# Side-chain swaps in a minibinder against 2-methoxy-6-polyprenyl-1,4-benzoquinol methylase

The target is mitochondrial 2-methoxy-6-polyprenyl-1,4-benzoquinol methylase.

Target sequence: MFDYVNEVKKTRDRYNRLALLYDLDDVLWLGSKQYSRKKLIKETNLPDSGLVLDLTTGTGRNAGLLARWVKNGAVIGIDISRNVLKVNRFRNDRYKNLQRVQGMVQQLPFTDETFDAVFCTCGMDTIDRPEIAFSEAVRVVKKNGTISLLHLKSDKGPLDVCNFLSRFYAWVWRAEGADLLPHVQQHKVEIPVYKNLHIAEAIIARKTG

Starting binder sequence: GVYRVGDVKIVLADDVDEPIAVVTMRGTLFIIKGVSAEEVAERVKSMNPDEIEEYLERLAEESKR

A model of the two together, with the target as the first chain:
Amino acid sequence: MFDYVNEVKKTRDRYNRLALLYDLDDVLWLGSKQYSRKKLIKETNLPDSGLVLDLTTGTGRNAGLLARWVKNGAVIGIDISRNVLKVNRFRNDRYKNLQRVQGMVQQLPFTDETFDAVFCTCGMDTIDRPEIAFSEAVRVVKKNGTISLLHLKSDKGPLDVCNFLSRFYAWVWRAEGADLLPHVQQHKVEIPVYKNLHIAEAIIARKTG
Amino acid sequence: GVYRVGDVKIVLADDVDEPIAVVTMRGTLFIIKGVSAEEVAERVKSMNPDEIEEYLERLAEESKR
């Protein structure tokens, strides 16, 4: 049996040490990650009163967008790294409907069917056993709720310039990429949105049962 | 920290100005300001699930005032 705690601790320690470089990575992408997050939120089509969970919330770039979107609702951001959550708090202090929780996404500290929507942007490719984090997302999301994902794709695709850049990026960050579509399809979900963006994939799944 | 008492999951939200407990039970989320997660966890240890839900509902309603 895979030891989630040990692998989560290794991931936490790495991202605690690299917290500053995490924001520099966003600069290197010329803001395209934030643009893609905005598009994902819009396509999820949440009401402004929803209860939303942001997995691997990090320094809070998606959590802040979500808090603005669900201004009559609430956002819970969860991350294993206390250091990035401190940055998240500083960045997002203005949003009174956003709370931060330190925790492991492979073992969410929430009961079944609590959230209207779950988001994970730029995080599934950074953690061990992302399929288990997805299973936890399915558990805590309400029936007919959505799980919206955006992350680097596995480099098992055809060799091209985008795949080369993805592999170089993964080597720098020790982030192997993720291919979640097969695992998503193992759950009782519909997939109204799937986008293969070559170096990334975006998935919106809706829980049917 | 994360506290688990039966079917109740209690998480401390570490905000600077006041303690906040984020509690989930039976698919309901409670955000309780002014009470630490430790205090909630200690209080619910002696309660059955119906008593816990009533307690959390009261605390959440009070924290909105």

All structures and changes in binding described here come from prediction, not measurement.

## R26->Q/I31->Y

Binder R26 grazes target T111, while binder I31 rests against target Q99. What follows from R26->Q/I31->Y?

The variant ranks worse than the starting design, which remains the running best. No reliable binding pose emerges. Tyrosine may be too bulky here, but either swap could be responsible.

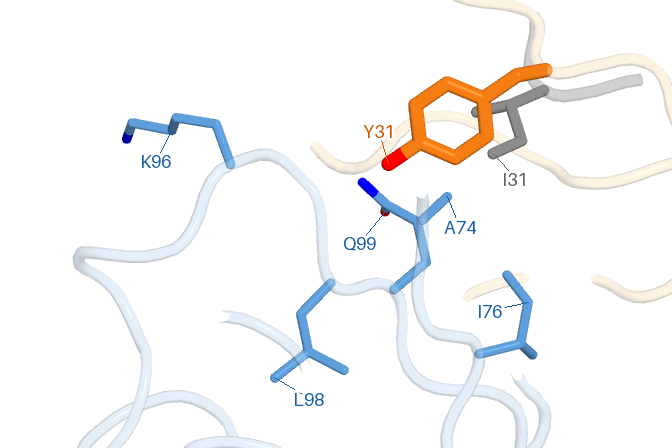
I31->Y overlaid on the earlier pose near target I76 and Q99, with the old side chain gray, the new one orange and target residues blue. In every panel, a dashed line is a polar contact in that particular model; the text goes by what most predictions agree on, which may be fewer bonds.

## L29->M

On the binder's fourth strand, L29 nestles against target L51, I76 and F115. How does L29->M fare?

It is predicted to destabilize the complex. The binder's placement becomes uncertain, suggesting that this hydrophobic patch prefers branched leucine to flexible methionine.

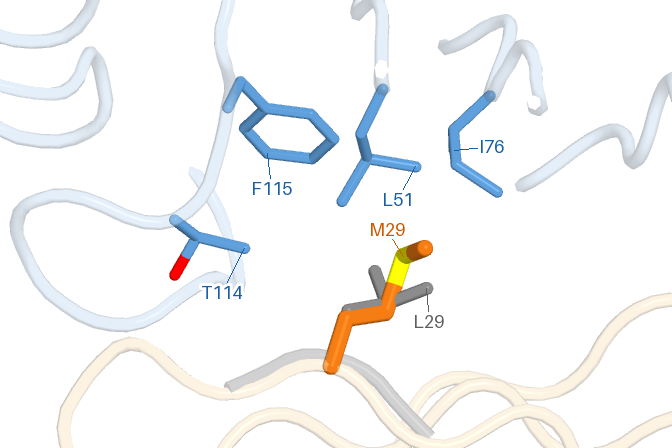
L29->M on the earlier pose, with target L51, I76 and F115.

## G27->L

Binder loop residue G27 hydrogen-bonds through its backbone to target T111. What does G27->L do?

This variant is expected to be a weaker binder, and its contacts cannot be assigned with confidence. Leucine may crowd the loop or disfavor a backbone shape that glycine allows.

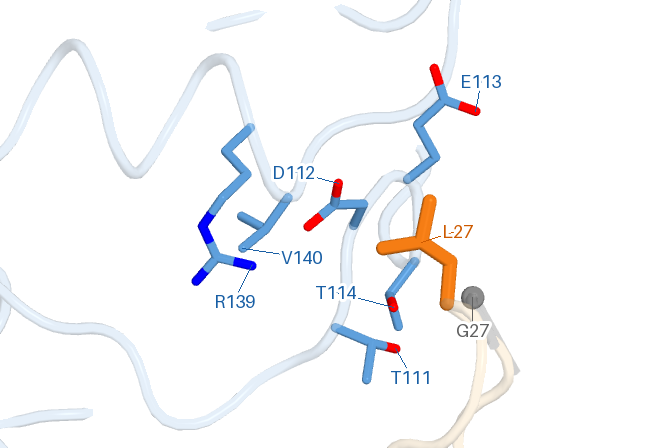
G27->L on the earlier pose, beside target T111 through T114.

## I20->F/T24->I

On the binder's third strand, I20 brushes target Q99, while T24 contacts target F110 and T111 and hydrogen-bonds to the latter's backbone. Where does I20->F/T24->I rank?

It ranks worse, with no dependable pose. Isoleucine lacks threonine's hydrogen-bonding hydroxyl, a plausible cause, though the phenylalanine may contribute.

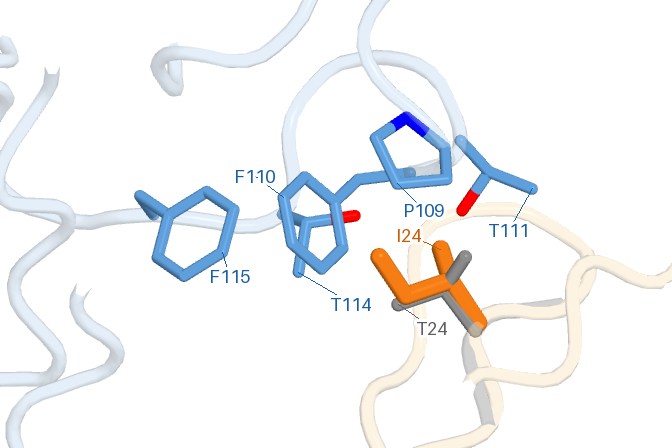
T24->I on the earlier pose, near target F110 and T111.

## G27->T/L29->Q

Binder G27 bonds to target T111, and binder L29 covers target L51, I76 and F115. What comes of G27->T/L29->Q?

The pair is predicted to be harmful and leaves the binding geometry unresolved. Burying a polar amide against hydrophobic residues is probably costly, but losing glycine could also matter.

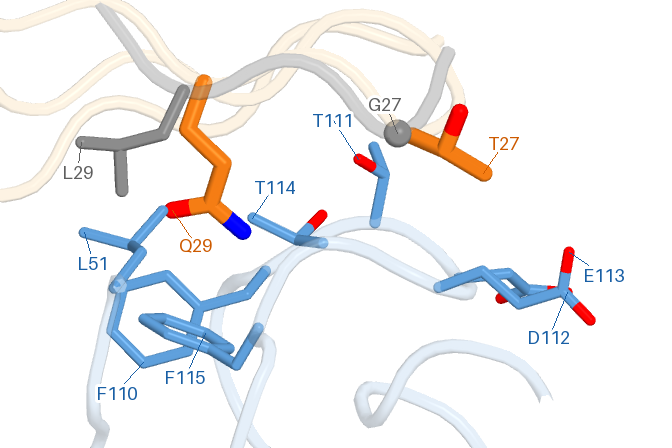
G27->T/L29->Q on the earlier pose, with target L51, T111 and F115.

## D15->Y/G27->H

In the binder's loops, D15 skims target R89 and G27 bonds to target T111. How does D15->Y/G27->H compare with the running best?

It is a poorer predicted binder. Without a trustworthy pose, contacts cannot show which larger side chain is at fault.

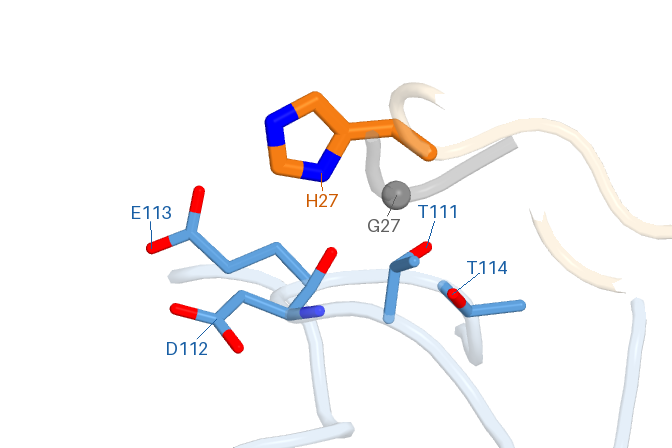
G27->H beside target T111 through T114.

## R4->M/M25->I

Binder strand residue R4 only brushes target Q107 and L108, as binder M25 does target T111. What is the effect of R4->M/M25->I?

The swaps are predicted to be harmless, but bring no clear gain and are not kept. Binder M4 finds no steady partner and I25 still grazes target T111, so both positions seem peripheral.

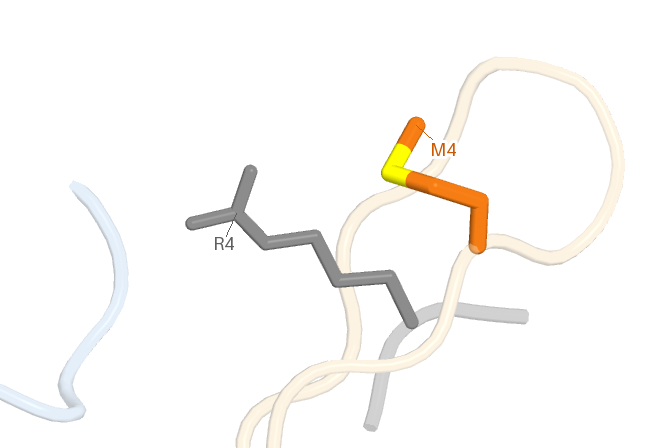
R4->M, with the old binder overlaid on the new pose.

## L29->H

Binder L29 lies against target L51, I76 and F115. What happens when L29->H puts a polar ring there?

The variant ranks worse and cannot be placed reliably, so the starting design is still the running best. Together with the methionine and glutamine variants, this suggests that the patch needs both leucine's shape and its nonpolar character.

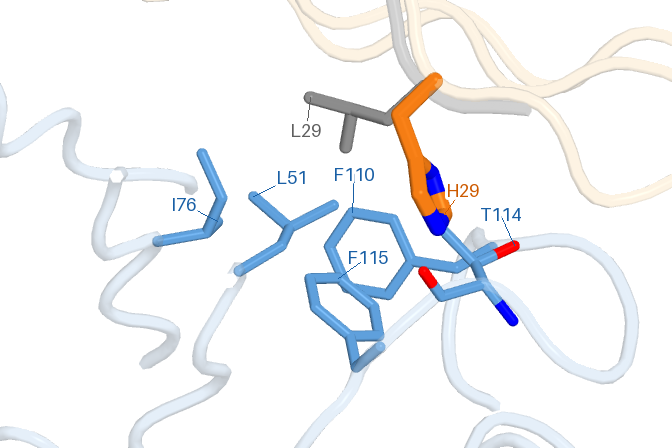
L29->H on the earlier pose, with target L51, I76 and F115.

## I20->R

Binder I20 hardly reaches target Q99. What does I20->R change?

It is predicted to stabilize the complex, and the variant becomes the running best. Binder R20 hydrogen-bonds to target Q99, probably because arginine has the reach and donor groups that isoleucine lacks.

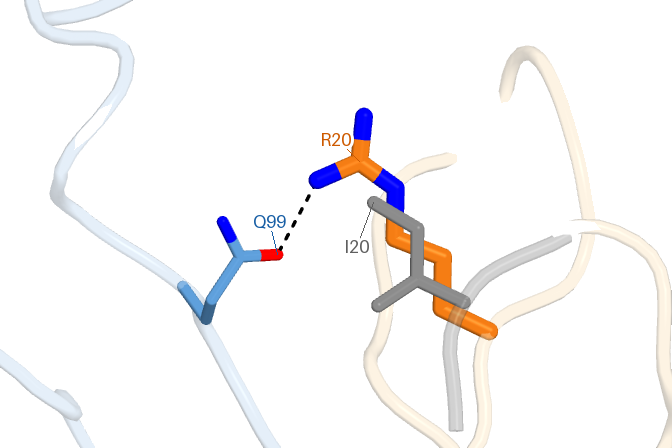
I20->R with target Q99.

## V2->Q

On the binder's first strand, V2 leans on target P109. How does V2->Q rank?

It ranks far better and is carried forward. Binder Q2 keeps the proline contact, and binder K9 gains one with target T111. Glutamine may suit the nearby polar backbone, though these contacts do not fully explain so large a gain.

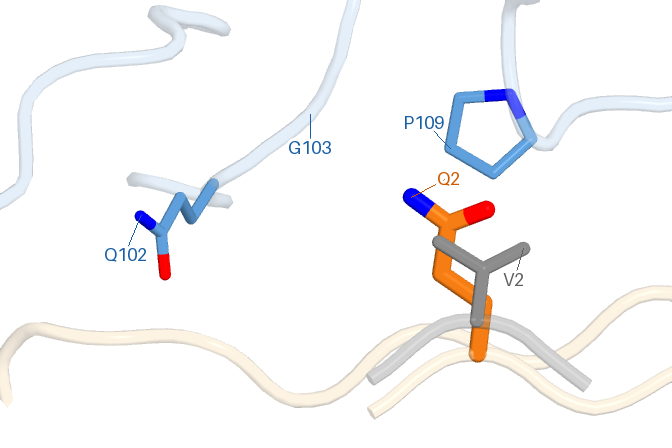
V2->Q near target Q102, G103 and P109.

## K9->Y/T28->R

Binder K9, on the second strand, lies against target P109, F110 and T111, close to R139. Binder T28, on the fourth, grazes target T114. What results from K9->Y/T28->R?

The variant is expected to be a stronger binder, and both swaps stay. Y9 keeps lysine's three packing partners, R28 remains marginal, and binder V22 gains target Q99 while binder L29 loses target L51. Relief of charge repulsion with target R139 is a likely reason, although neither swap is tested alone.

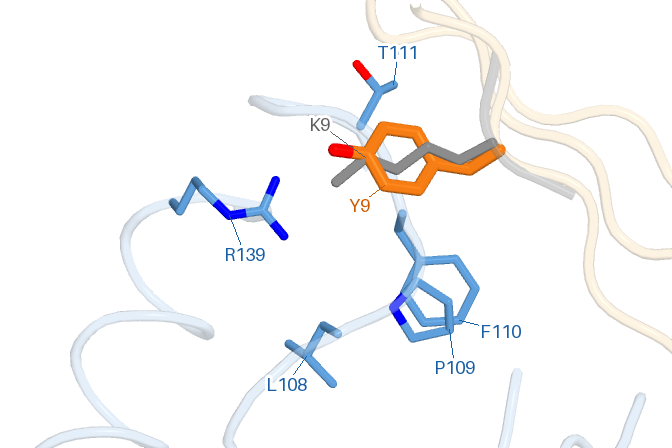
K9->Y with target P109, F110, T111 and R139.

## L12->E/D15->N

Binder L12, on the second strand, lightly touches target R100 and V101, and binder D15 skims target R89. How does L12->E/D15->N fare?

It is a better predicted binder and becomes the running best. Both contacts stay faint and do not explain the gain. Glutamate might complement the positive charge of target R100, but asparagine could contribute too.

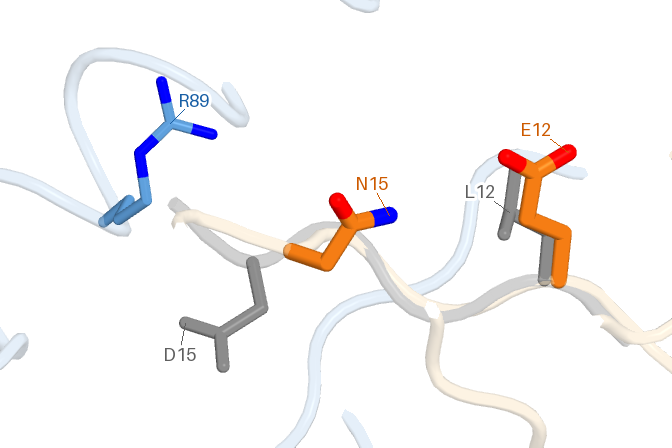
L12->E/D15->N with target R89.

## V11->A/E12->D

Binder V11 sits against target V101 and P109, while binder E12 brushes target R100 and V101. What does shortening both through V11->A/E12->D do?

The variant ranks about level and is not adopted. A11 keeps only the proline contact, and D12 stays marginal. Binder D7 gains a backbone hydrogen bond to target T111, and binder D14 trades its salt bridge with target R89 for one with R82. These gains may offset lost packing, including binder D14 on target R100 and binder V16 on target R89.

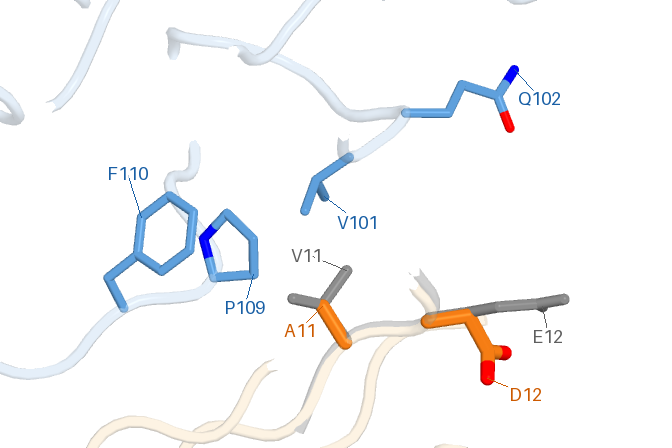
V11->A/E12->D near target V101 and P109.

## A13->W/R20->V

Binder loop residue A13 just reaches target Q99, R100 and V101, and binder R20 hydrogen-bonds to that Q99. What follows from A13->W/R20->V?

The pair is predicted to destabilize the complex severely, leaving no credible pose. Tryptophan may collide with the target strand, and valine cannot make arginine's hydrogen bond. Their separate effects are unknown.

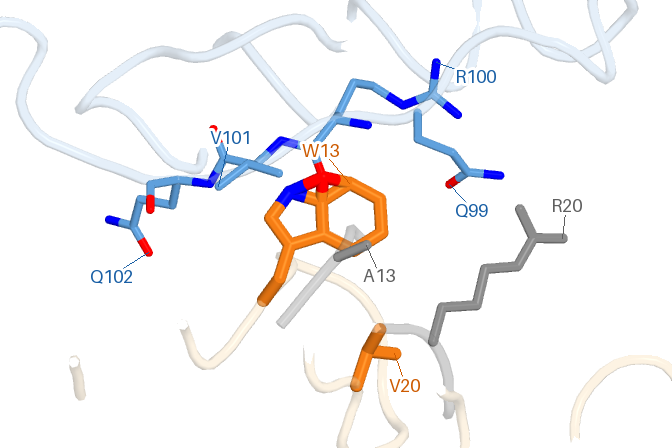
A13->W/R20->V beside target Q99 through Q102.

## D14->Q

In the running best, binder loop residue D14 forms salt bridges with target R89 and R100, plus a backbone-to-backbone hydrogen bond with the latter. What happens with D14->Q?

Predicted binding is about unchanged, and aspartate stays. Q14 keeps the backbone bond and contacts target L85, R100, V101 and Q102. Binder N15 engages target K86 and R89, while binder V16, V22 and L29 lose some packing. The new contacts apparently compensate for the missing charge.

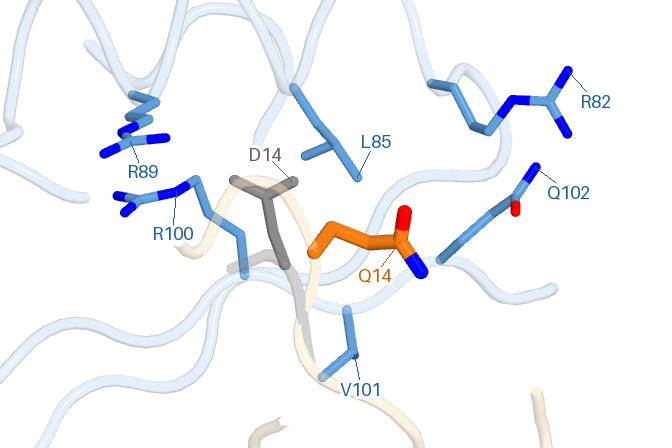
D14->Q among target L85, R89, R100 and Q102.

## R20->T/G27->H

Binder R20 bonds to target Q99, while binder G27 now only skirts target T111 through T114. Where does R20->T/G27->H rank?

It ranks about the same and is not kept. T20 loses the hydrogen bond, but H27 bonds to the backbone of target D112 and rests on E113. The effects may cancel, and glycine is evidently not essential in this setting.

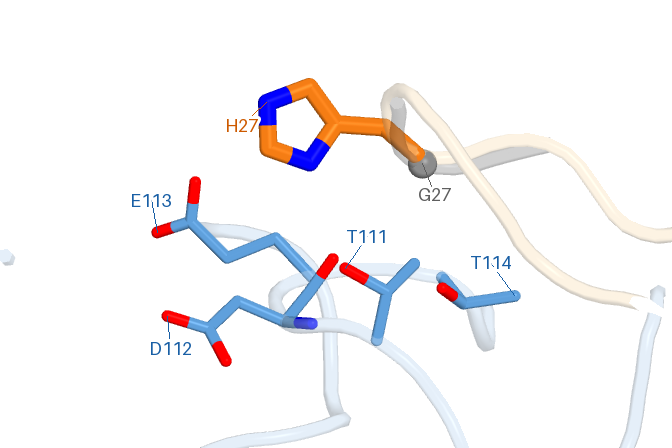
G27->H with target T111, D112, E113 and T114.

## E12->F

Binder E12 makes only glancing contact with target R100 and V101. What is the effect of E12->F?

It is predicted to be harmful, so glutamate stays. F12 adds no real packing, while binder D14 loses packing against target R100 and binder V16 gains target D93. Considering leucine and aspartate as well, this position seems to prefer an acidic side chain to a hydrophobic one.

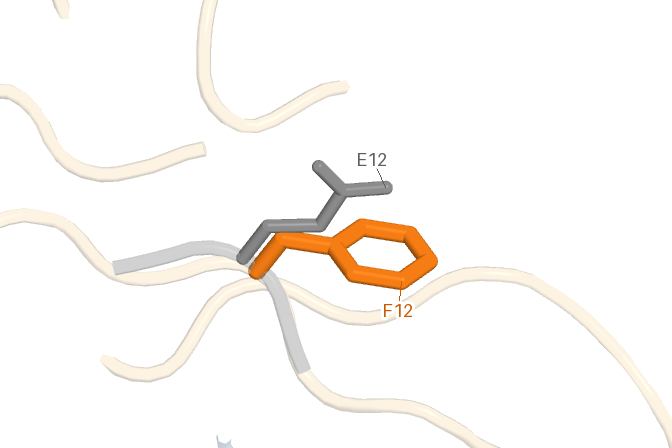
Close-up of E12->F on the binder.

## What this target wants from a binder

The overall best design carries V2->Q/K9->Y/L12->E/D15->N/I20->R/T28->R. It ranks far better than the start and has a confidently predicted interface.

Its sequence: GQYRVGDVYIVEADNVDEPRAVVTMRGRLFIIKGVSAEEVAERVKSMNPDEIEEYLERLAEESKR

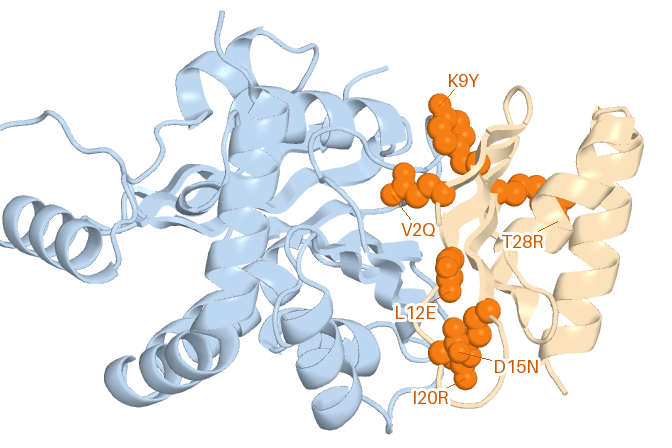
The final complex, with the target pale blue, the binder pale orange and side chains that differ from the start as orange spheres.

The predictions favor a nonpolar core, with binder L29 against target I76 and F115, and binder V11 and V22 against target V101. Binder I31 rests on target Q99, and an uncharged Y9 covers target P109 through T111.

Around that core they favor hydrogen-bonding side chains: binder Q2 to the backbone of target Q102, binder R20 to target Q99, and binder T24 to the backbone of target T111. Binder position 14 pairs with the backbone of target R100 as either aspartate or glutamine, and position 12 appears to suit an acidic residue.

On the binder, the predictions argue against replacing L29, or placing leucine at 27 or phenylalanine at 12. Less certainly, because the swaps come in pairs, they disfavor a positive charge at 9, large rings at 13 or 31, and loss of the hydroxyl at 24.